The site on this target, a CYTH domain-containing protein, posed a problem of mixed chemistry. Its surface, built mostly from β-strands, set acidic and basic side chains among small polar and hydrophobic ones, and a binder had to accommodate them all at close range. The binder here was a nanobody (VHH). All structures and binding effects described below were inferred by computation, not observed in experiments.

Target sequence: MIEVEIKLPIPEADNFKAKLLNLGFRESGYLQEHDTYFDNPEGSIRANGQALRVRVTKDPGTGKSSTQINFKGEKLDRQTAARQELETGVEDGAVCREILRAIGYVPVTPEVRKDRRMLCMDQVTACLDRVDGLGDFLELEILVEREEERDAAVGRIEDILGHLGYRLSDTTHTSYLSMLQKKYSGV

Starting nanobody: EVQLVESGGGLVKPGGSLRLSCAASGFTSSNYAMAWFRQAPGKEREFVSAISTSGSTEYADSVKGRFTISRDNAKNSLYLQMNSLRAEDTAVYYCAASFRRDLLEVRHAQDVWGQGTLVTVSS

Co-folded model of the target and the binder:
């Protein structure tokens, strides 16, 4: 599985939601996400351009929650954050974190918390994120099974950005974790 | 090329049963979470049920205990057995697939959609 995504800082999520609805997106959900990233003492995951995280997701509308472990591979494309992604659900997040610690992987600070409003159009997911400590962002995401589908997914994202008045050059490659780390290290 | 095609919709009396089928083509559906959604006239499309790659299932409260989602990986197909049907179950039913594994995310994000099949529950 390949995740093709962009991240765009936005001034106000509510106004941007109206733009997405006008393009044909439908609001599909609202989730709260709490991410803890993991690395070894040498920082090998980050140094290789990878990510390892345990995510707790809560749906306030239903009261249900879930935990998953995710691995994101090295970025394949500089214009988008196209990368391989591996993920699975875990029944017990506390035990999952203990397993990671037992094999030498410890939590990276800070944790990332966000409120995510999801909208969908065909295979495209738009996420309007309010990220604790950072502000509002748009993510556009397409997941594809095969590498040969990547270029079409990028083109689709470019088309959507164009209709919103943006280009790929307006997007950032910086993760929320990295943004928070920069913000807190400069204190 | 990638397609989901629903079938098995129709007219049924309240209290009756109906089995919907969804045929996947152009991809191996067993690698993905699969779901059913429905859209009643004048309403938003709503989640009905999902099944993960591991066979875990989720149901909307309104259908829990009456509907059963299942998959046949050999036939690349998804099914929805609908029992004790009510007039409020009248809708166009859509098959969907998600490359995501978390059923909470599957409720809210789909990567492939079918064209829909109409189910009418009427006296």
């Amino acid at each position: 599985m390949i995740e093709v995504e962009i991240k765009l800082p936005i001034p106000e999520a509510d106004n941007f939601k109206a733009k997405l609805l006008n393009l044909g997106f439908r609001e599909s959900g609202y989730l709260q996400e709490h991410d803890t990233y993991f690395d070894n003492p040498e920082g090998s995951i980050r140094a290789n351009g990878q990510a390892l995280r345990v995510r707790v997701t809560k749906d306030p509308g239903t009261g249900k929650s879930s935990t998953q472990i995710n691995f994101k591979g090295e970025k394949l494309d500089r214009q988008t954050a196209a990368r391989q992604e591996l993920e699975t659900g875990v029944e017990d997040g506390a035990v999952c974190r203990e397993i990671l610690r037992a094999i030498g992987y410890v939590p990276v600070t800070p944790e990332v918390r966000k409120d995510r409003r999801m909208l969908c159009m065909d295979q495209v997911t738009a996420c309007l994120d309010r990220v604790d400590g950072l502000g509002d962002f748009l993510e556009l995401e397409i997941l594809v099974e095969r590498e040969e589908e990547r270029d079409a997914a990028v083109g689709r994202i470019e088309d959507i950005l164009g209709h919103l008045g943006y280009r790929l050059s307006d997007t950032t490659h910086t993760s929320y974790l990295s943004m928070l780390q920069k913000k807190y290290s400069g204190v | 090329e990638v397609q989901l095609v629903e079938s098995g919709g129709g007219l049924v009396k309240p209290g009756g049963s109906l089995r919907l089928s969804c045929a996947a083509s152009g991809f191996t559906s067993s690698n993905y979470a699969m779901a059913w959604f429905r859209q009643a006239p004048g309403k938003e499309r709503e989640f009905v049920s999902a099944i993960s790659t591991s066979g875990s299932t989720e149901y909307a409260d309104s259908v829990k205990g009456r509907f059963t989602i299942s998959r046949d990986n050999a036939k690349n197909s998804l099914y929805l057995q609908m029992n004790s049907l009510r007039a409020e179950d009248t809708a166009v039913y859509y098959c969907a697939a998600s490359f995501r594994r978390d059923l909470l995310e599957v409720r809210h994000a789909q990567d492939v959609w079918g064209q829909g099949t109409l189910v009418t529950v009427s006296s």

Residues are numbered sequentially along each chain, not by an antibody scheme. Each step mutated the reference, meaning the best design up to that point, and was judged against it.

## Step 1: L104H

When L104H was introduced, predicted binding weakened. In the binder's CDR3, L104 had rested against target T57, K64, S65 and S66, whereas the histidine variant could not be placed reliably. Even polar residues offer carbon surfaces, and leucine probably fitted these better than a rigid, polar ring did. The starting design remained the reference.

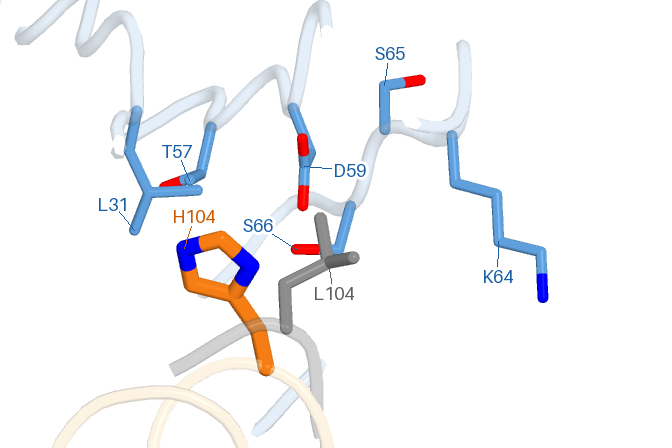
L104H near target T57, K64, S65 and S66, with the old side chain gray, the new one orange and target residues blue. The close-ups each come from a single predicted structure, whose polar contacts are dashed; the text follows the consensus of the predictions, so the two can differ.

## Step 2: H108Y

With H108Y in place, the target was predicted to be engaged better than by the reference. This CDR3 histidine had touched target S28, G29, L31 and M118 and hydrogen-bonded to D59. Tyrosine preserved those interactions and the bond from its own backbone to S28. It gave up a side-chain bond to the S28 backbone but added packing against D59, suggesting that the larger ring filled the space better. H108Y was carried forward.

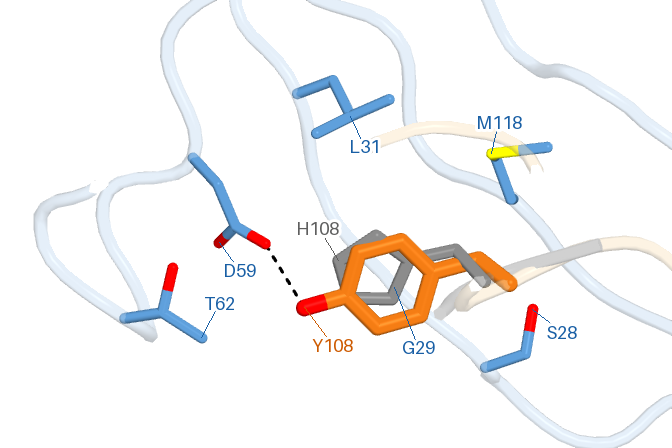
H108Y among target S28, G29, L31, D59 and M118.

## Step 3: D102E and E105R

The computed verdict on D102E with E105R was greatly reduced binding. In CDR3, D102 had hydrogen-bonded to target T57 and S66 and touched Q68, while binder E105 lay near the similarly charged target E33. Reversing that charge might have seemed helpful, but the variant had no dependable binding geometry. Either the longer acid or the arginine could have been responsible, and neither was kept.

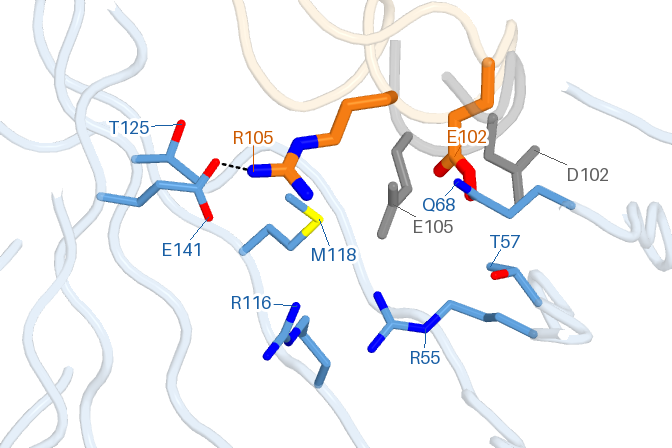
D102E and E105R with target R55, T57, Q68 and R116.

## Step 4: Y108P and D111P

Modelled binding after Y108P and D111P deteriorated sharply, leaving the complex uncertain. Binder Y108 had bonded through its backbone to target S28, and binder D111 had touched target L143 near E141. Proline restricts the backbone and lacks an amide hydrogen, so either mutation may have distorted CDR3. Both were discarded.

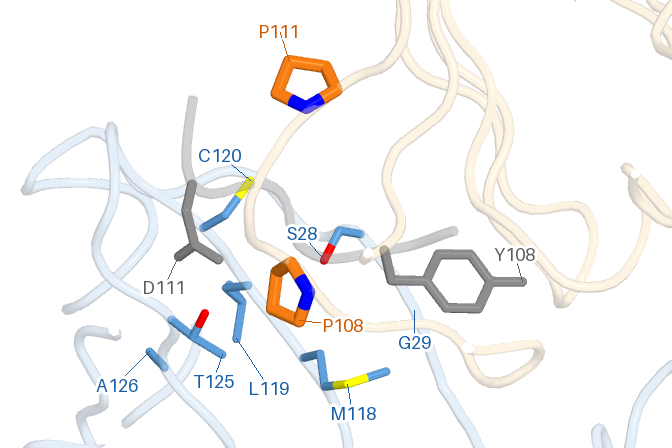
Y108P and D111P with target S28, G29, M118 and C120.

## Step 5: Y108V

Predicted binding after Y108V was weaker. Valine retained the backbone bond to target S28 and contact with S28, G29 and M118, but lost L31 and D59. The short, branched side chain apparently could not span the patch that tyrosine covered, and Y108 stayed.

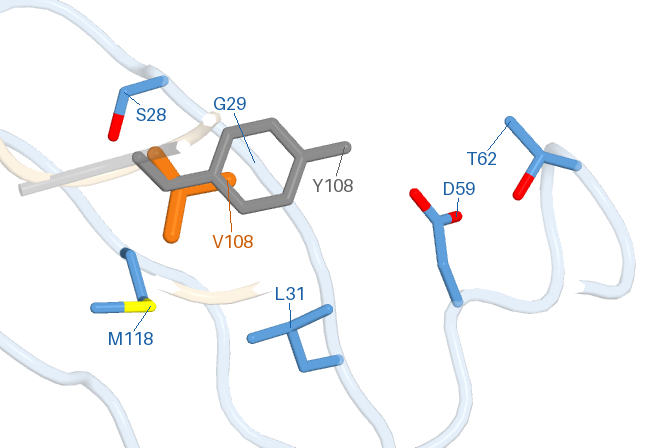
Y108V beside target S28, G29, L31, D59 and M118.

## Step 6: Y108Q

When Y108Q entered the binder, computed binding weakened greatly. Tyrosine's contacts with target L31, D59 and M118 gave way to an unreliable model. Glutamine can form hydrogen bonds but lacks the flat ring shared by histidine and tyrosine, which may have been what this patch needed. The reference was unchanged.

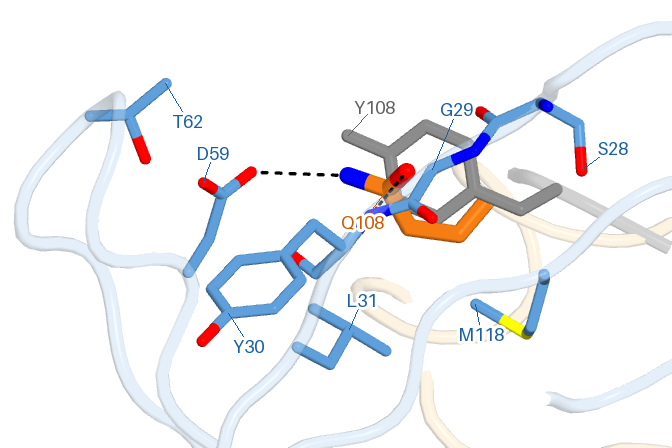
Y108Q beside target S28, Y30, L31, D59 and M118.

## Step 7: E105Y and Y108P

With E105Y and Y108P in place, predicted engagement was far worse than for the reference. The pair removed both the acid near target E33 and the ring lying against target L31 and M118, and no trustworthy arrangement emerged. Proline at binder position 108 was a plausible culprit, as in step 4, but it was never tested alone. Neither mutation was retained.

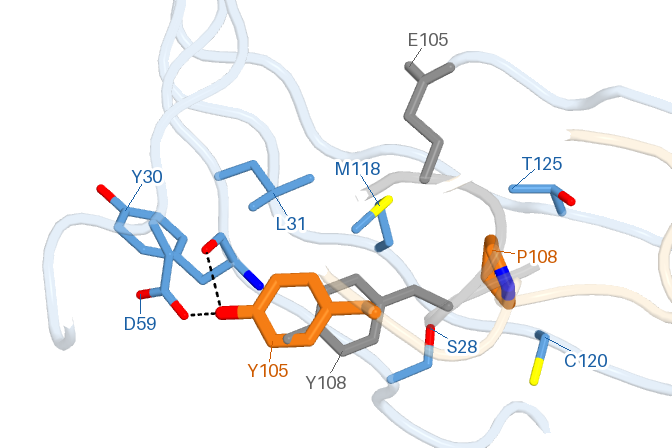
E105Y and Y108P with target S28, L31, D59 and M118.

## Step 8: D102H

The predicted verdict on D102H was much reduced binding. The binder's aspartate had hydrogen-bonded to target T57 and S66, whereas the histidine variant's placement was doubtful. A compact carboxylate probably suited those hydroxyl-bearing neighbours better than a bulkier, mostly neutral ring. D102 stayed.

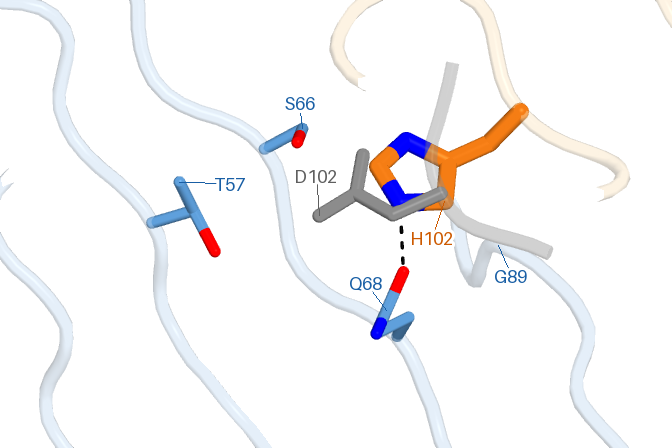
D102H near target T57, S66, Q68 and G89.

## Step 9: F99W and R100Y

Computed binding after F99W and R100Y deteriorated severely. In CDR3, F99 had lain against target M1 and L143, while R100 formed a salt bridge with target E141 despite the nearby positive charge of R116. The variant yielded no convincing complex and was dropped. Added bulk, lost charge or both could explain the result.

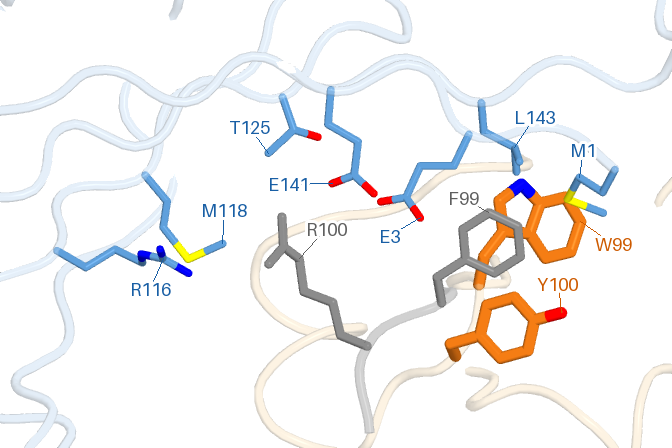
F99W and R100Y with target M1, R116, E141 and L143.

## Step 10: F27L

Predicted binding after F27L was about the same. Neither phenylalanine nor leucine at this CDR1 position touched the target consistently in this comparison, which fitted the neutral outcome. The reference kept F27.

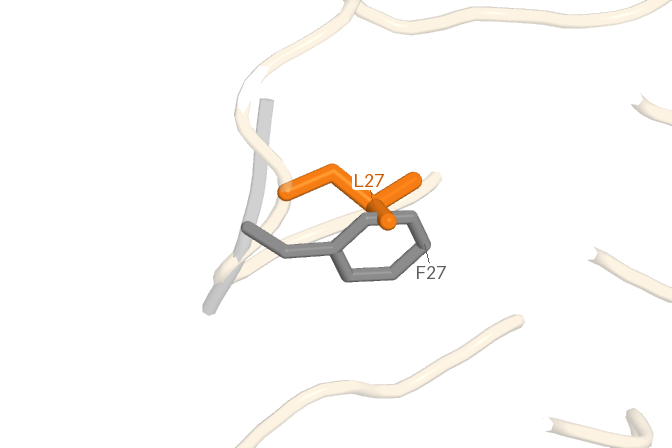
F27L, with no target residue near enough to be drawn.

## Step 11: F99L

When F99L was introduced, modelled binding improved. Phenylalanine had touched target M1 and L143, and leucine retained only L143. A smaller, more flexible hydrophobic group may have settled more comfortably, although the contacts alone did not explain the gain. F99L joined H108Y in the reference.

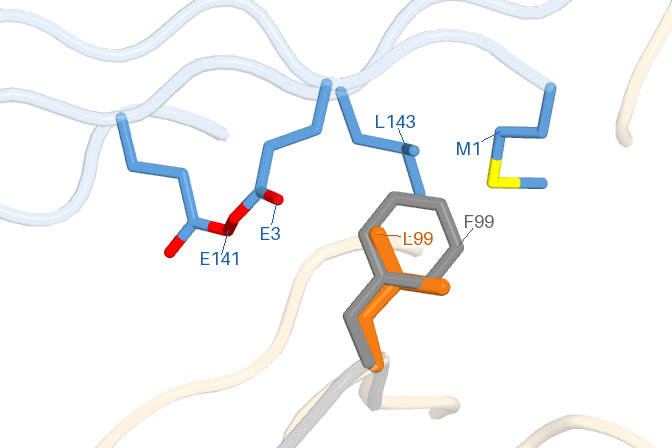
F99L among target M1, E3, E141 and L143.

## Step 12: R100N

With R100N in place, the target was expected to be engaged far less well. The binder's arginine had paired with target E141, and the asparagine variant could not be positioned with any certainty. Being short and neutral, asparagine cannot form that salt bridge, so charge and reach probably mattered here. R100 was retained.

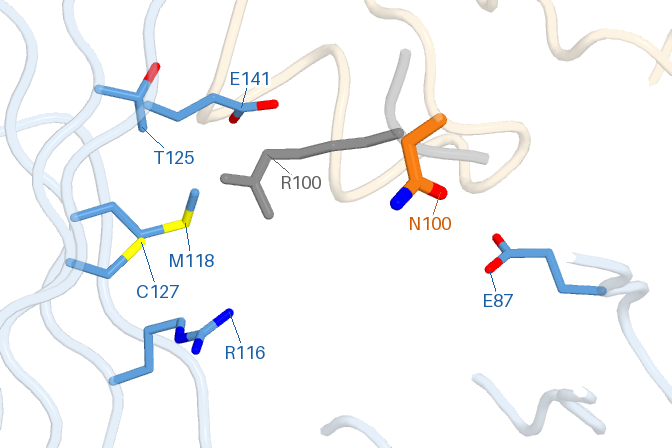
R100N near target R116, M118, T125 and E141.

## Step 13: L104K

The computed verdict on L104K was sharply reduced binding. Leucine had covered target T57 and the stretch from K64 to S66. Lysine found no lasting contact, and the nanobody sat differently on the target. Together with L104H, this suggested a need for a nonpolar side chain, and L104 stayed.

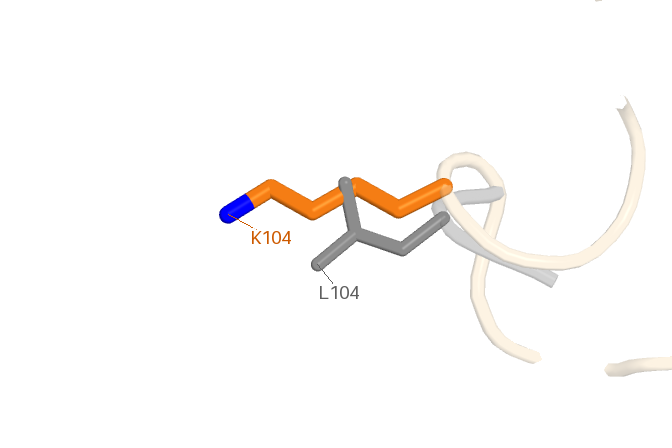
L104K, with no target residue within drawing range.

## Step 14: R107K

Predicted binding after R107K deteriorated greatly, and the binding geometry became uncertain. This CDR3 arginine had merely been close to target K64, another positive residue, so its contacts did not explain the loss. Conserving the charge was evidently insufficient, and the mutation was dropped.

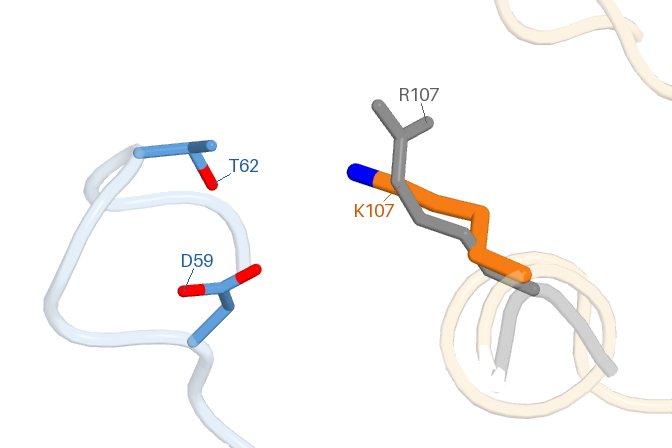
R107K beside target D59 and T62.

## Step 15: R107S

Modelled binding after R107S was far weaker. Serine removed the possible repulsion with target K64 but made no persistent contact of its own. Since both lysine and serine fared badly, arginine may have helped to shape CDR3, something its target contacts could not establish. R107 remained.

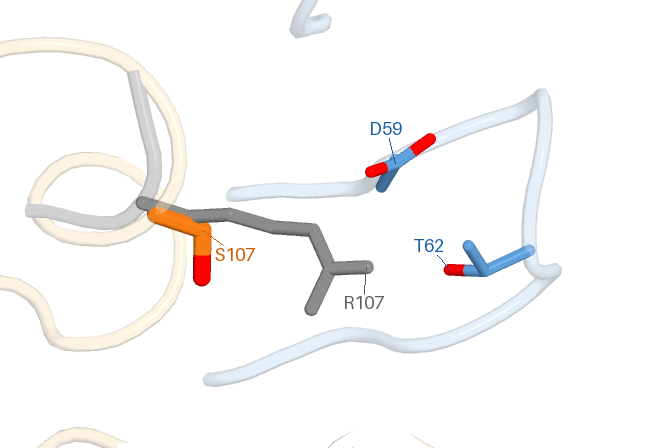
R107S beside target D59 and T62.

## Step 16: E58D and Y59W

When E58D and Y59W were introduced into CDR2, predicted binding improved greatly. D58 preserved the salt bridge to target K64, though not glutamate's packing against it. Where Y59 had only grazed that lysine, W59 bonded to it through the backbone.

Elsewhere, binder T53 gained a hydrogen bond to target E87, binder S54 met target T88, and binder L99 reached target E141. The binder's own K64 no longer lay close to target K64, while binder D102 lost its contacts with target S66 and Q68. These scattered changes suggested a shift that brought more of CDR2 against the target. Neither mutation could be credited separately, and both entered the reference.

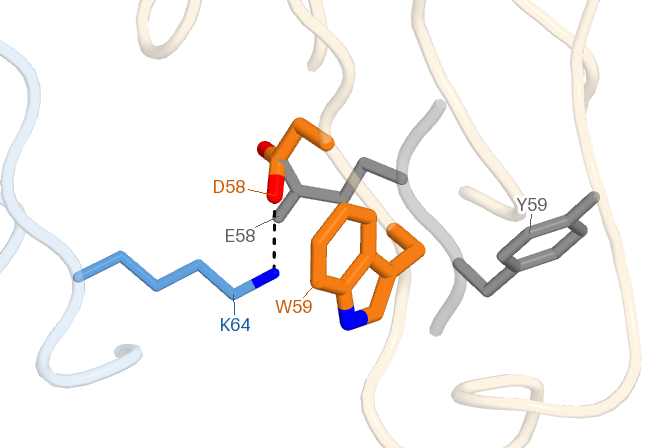
E58D and Y59W beside target K64.

## Step 17: R101K

With R101K in place, computed engagement was worse than for the reference. This CDR3 arginine had formed salt bridges with target E85 and E87 and a backbone hydrogen bond to Q68. Lysine still touched E87 and bonded to it through the backbone, but made neither bridge.

Binder D102 regained target S66 and Q68, while binder F27, T53 and S54 lost target M1, E87 and T88, respectively. Arginine's broad guanidinium group probably spanned the neighbouring acids better than lysine's amine could. R101 was kept.

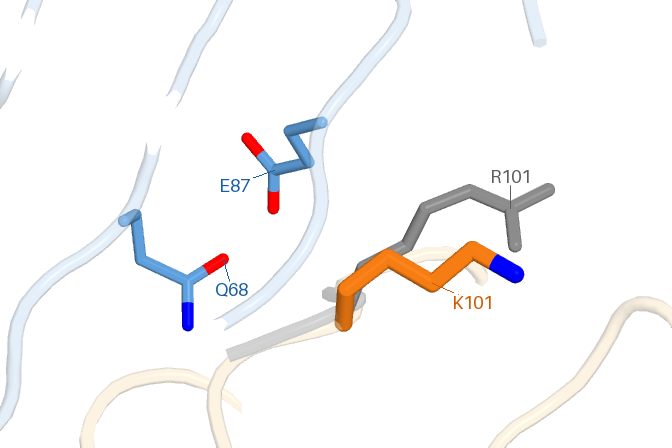
R101K near target Q68 and E87.

## Step 18: E105D

The predicted verdict on E105D was greatly reduced binding. In the current reference, binder E105 lay against target L31 and M118 and formed salt bridges with R55 and R116, despite nearby E33. The aspartate variant gave no reliable complex and was rejected. With the same charge but one methylene fewer, it may have fallen short of the arginines.

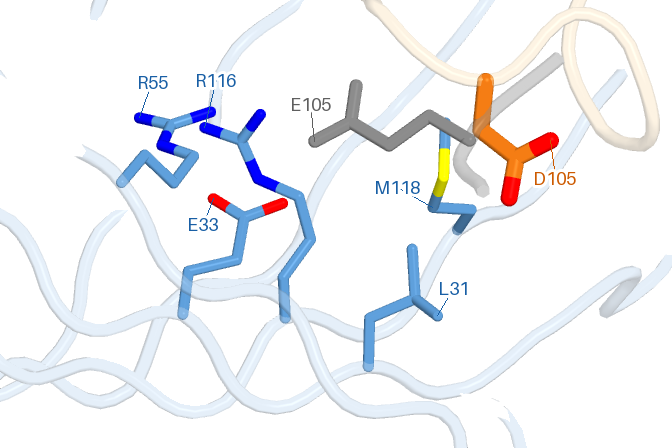
E105D among target L31, E33, R55, R116 and M118.

## What the target favored

The best design carried E58D, Y59W, F99L and H108Y. It was predicted to bind far better than the starting nanobody, and its interface was modelled with confidence.

Final nanobody: EVQLVESGGGLVKPGGSLRLSCAASGFTSSNYAMAWFRQAPGKEREFVSAISTSGSTDWADSVKGRFTISRDNAKNSLYLQMNSLRAEDTAVYYCAASLRRDLLEVRYAQDVWGQGTLVTVSS

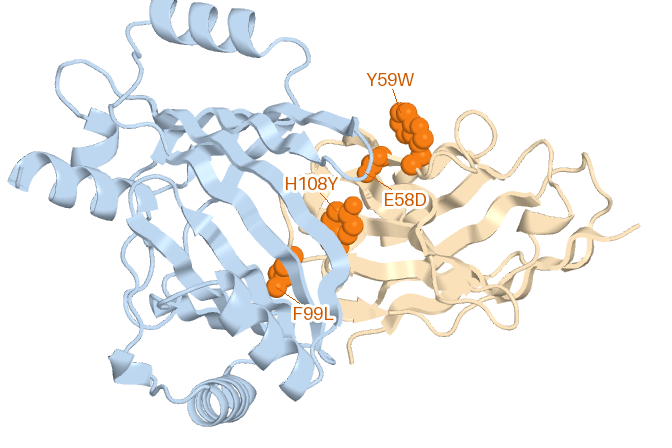
The whole final complex, with the target pale blue, the binder pale orange and side chains that differ from the start as orange spheres.

The predictions favored an interface carried mainly by CDR3. For packing, they preferred leucine at binder position 99 against target L143, leucine at 104 over target T57 and K64 to S66, and tyrosine at 108 reaching target L31 and D59. For charge pairing, they favored binder R100 facing target E141, binder R101 facing target E85 and E87, binder D102 beside target R55 and T57, and binder E105 reaching target R55 and R116. In CDR2, they favored D58 and W59 together at target K64. Binder R107 was also preferred, although its role remained unexplained.

The predictions argued against polar or charged replacements for binder L104, histidine at 102, loss of the ring at 108, and the proline-containing CDR3 pairs. They also cautioned against treating equal charges as interchangeable: R101K, R107K and E105D all preserved charge, yet each weakened predicted binding.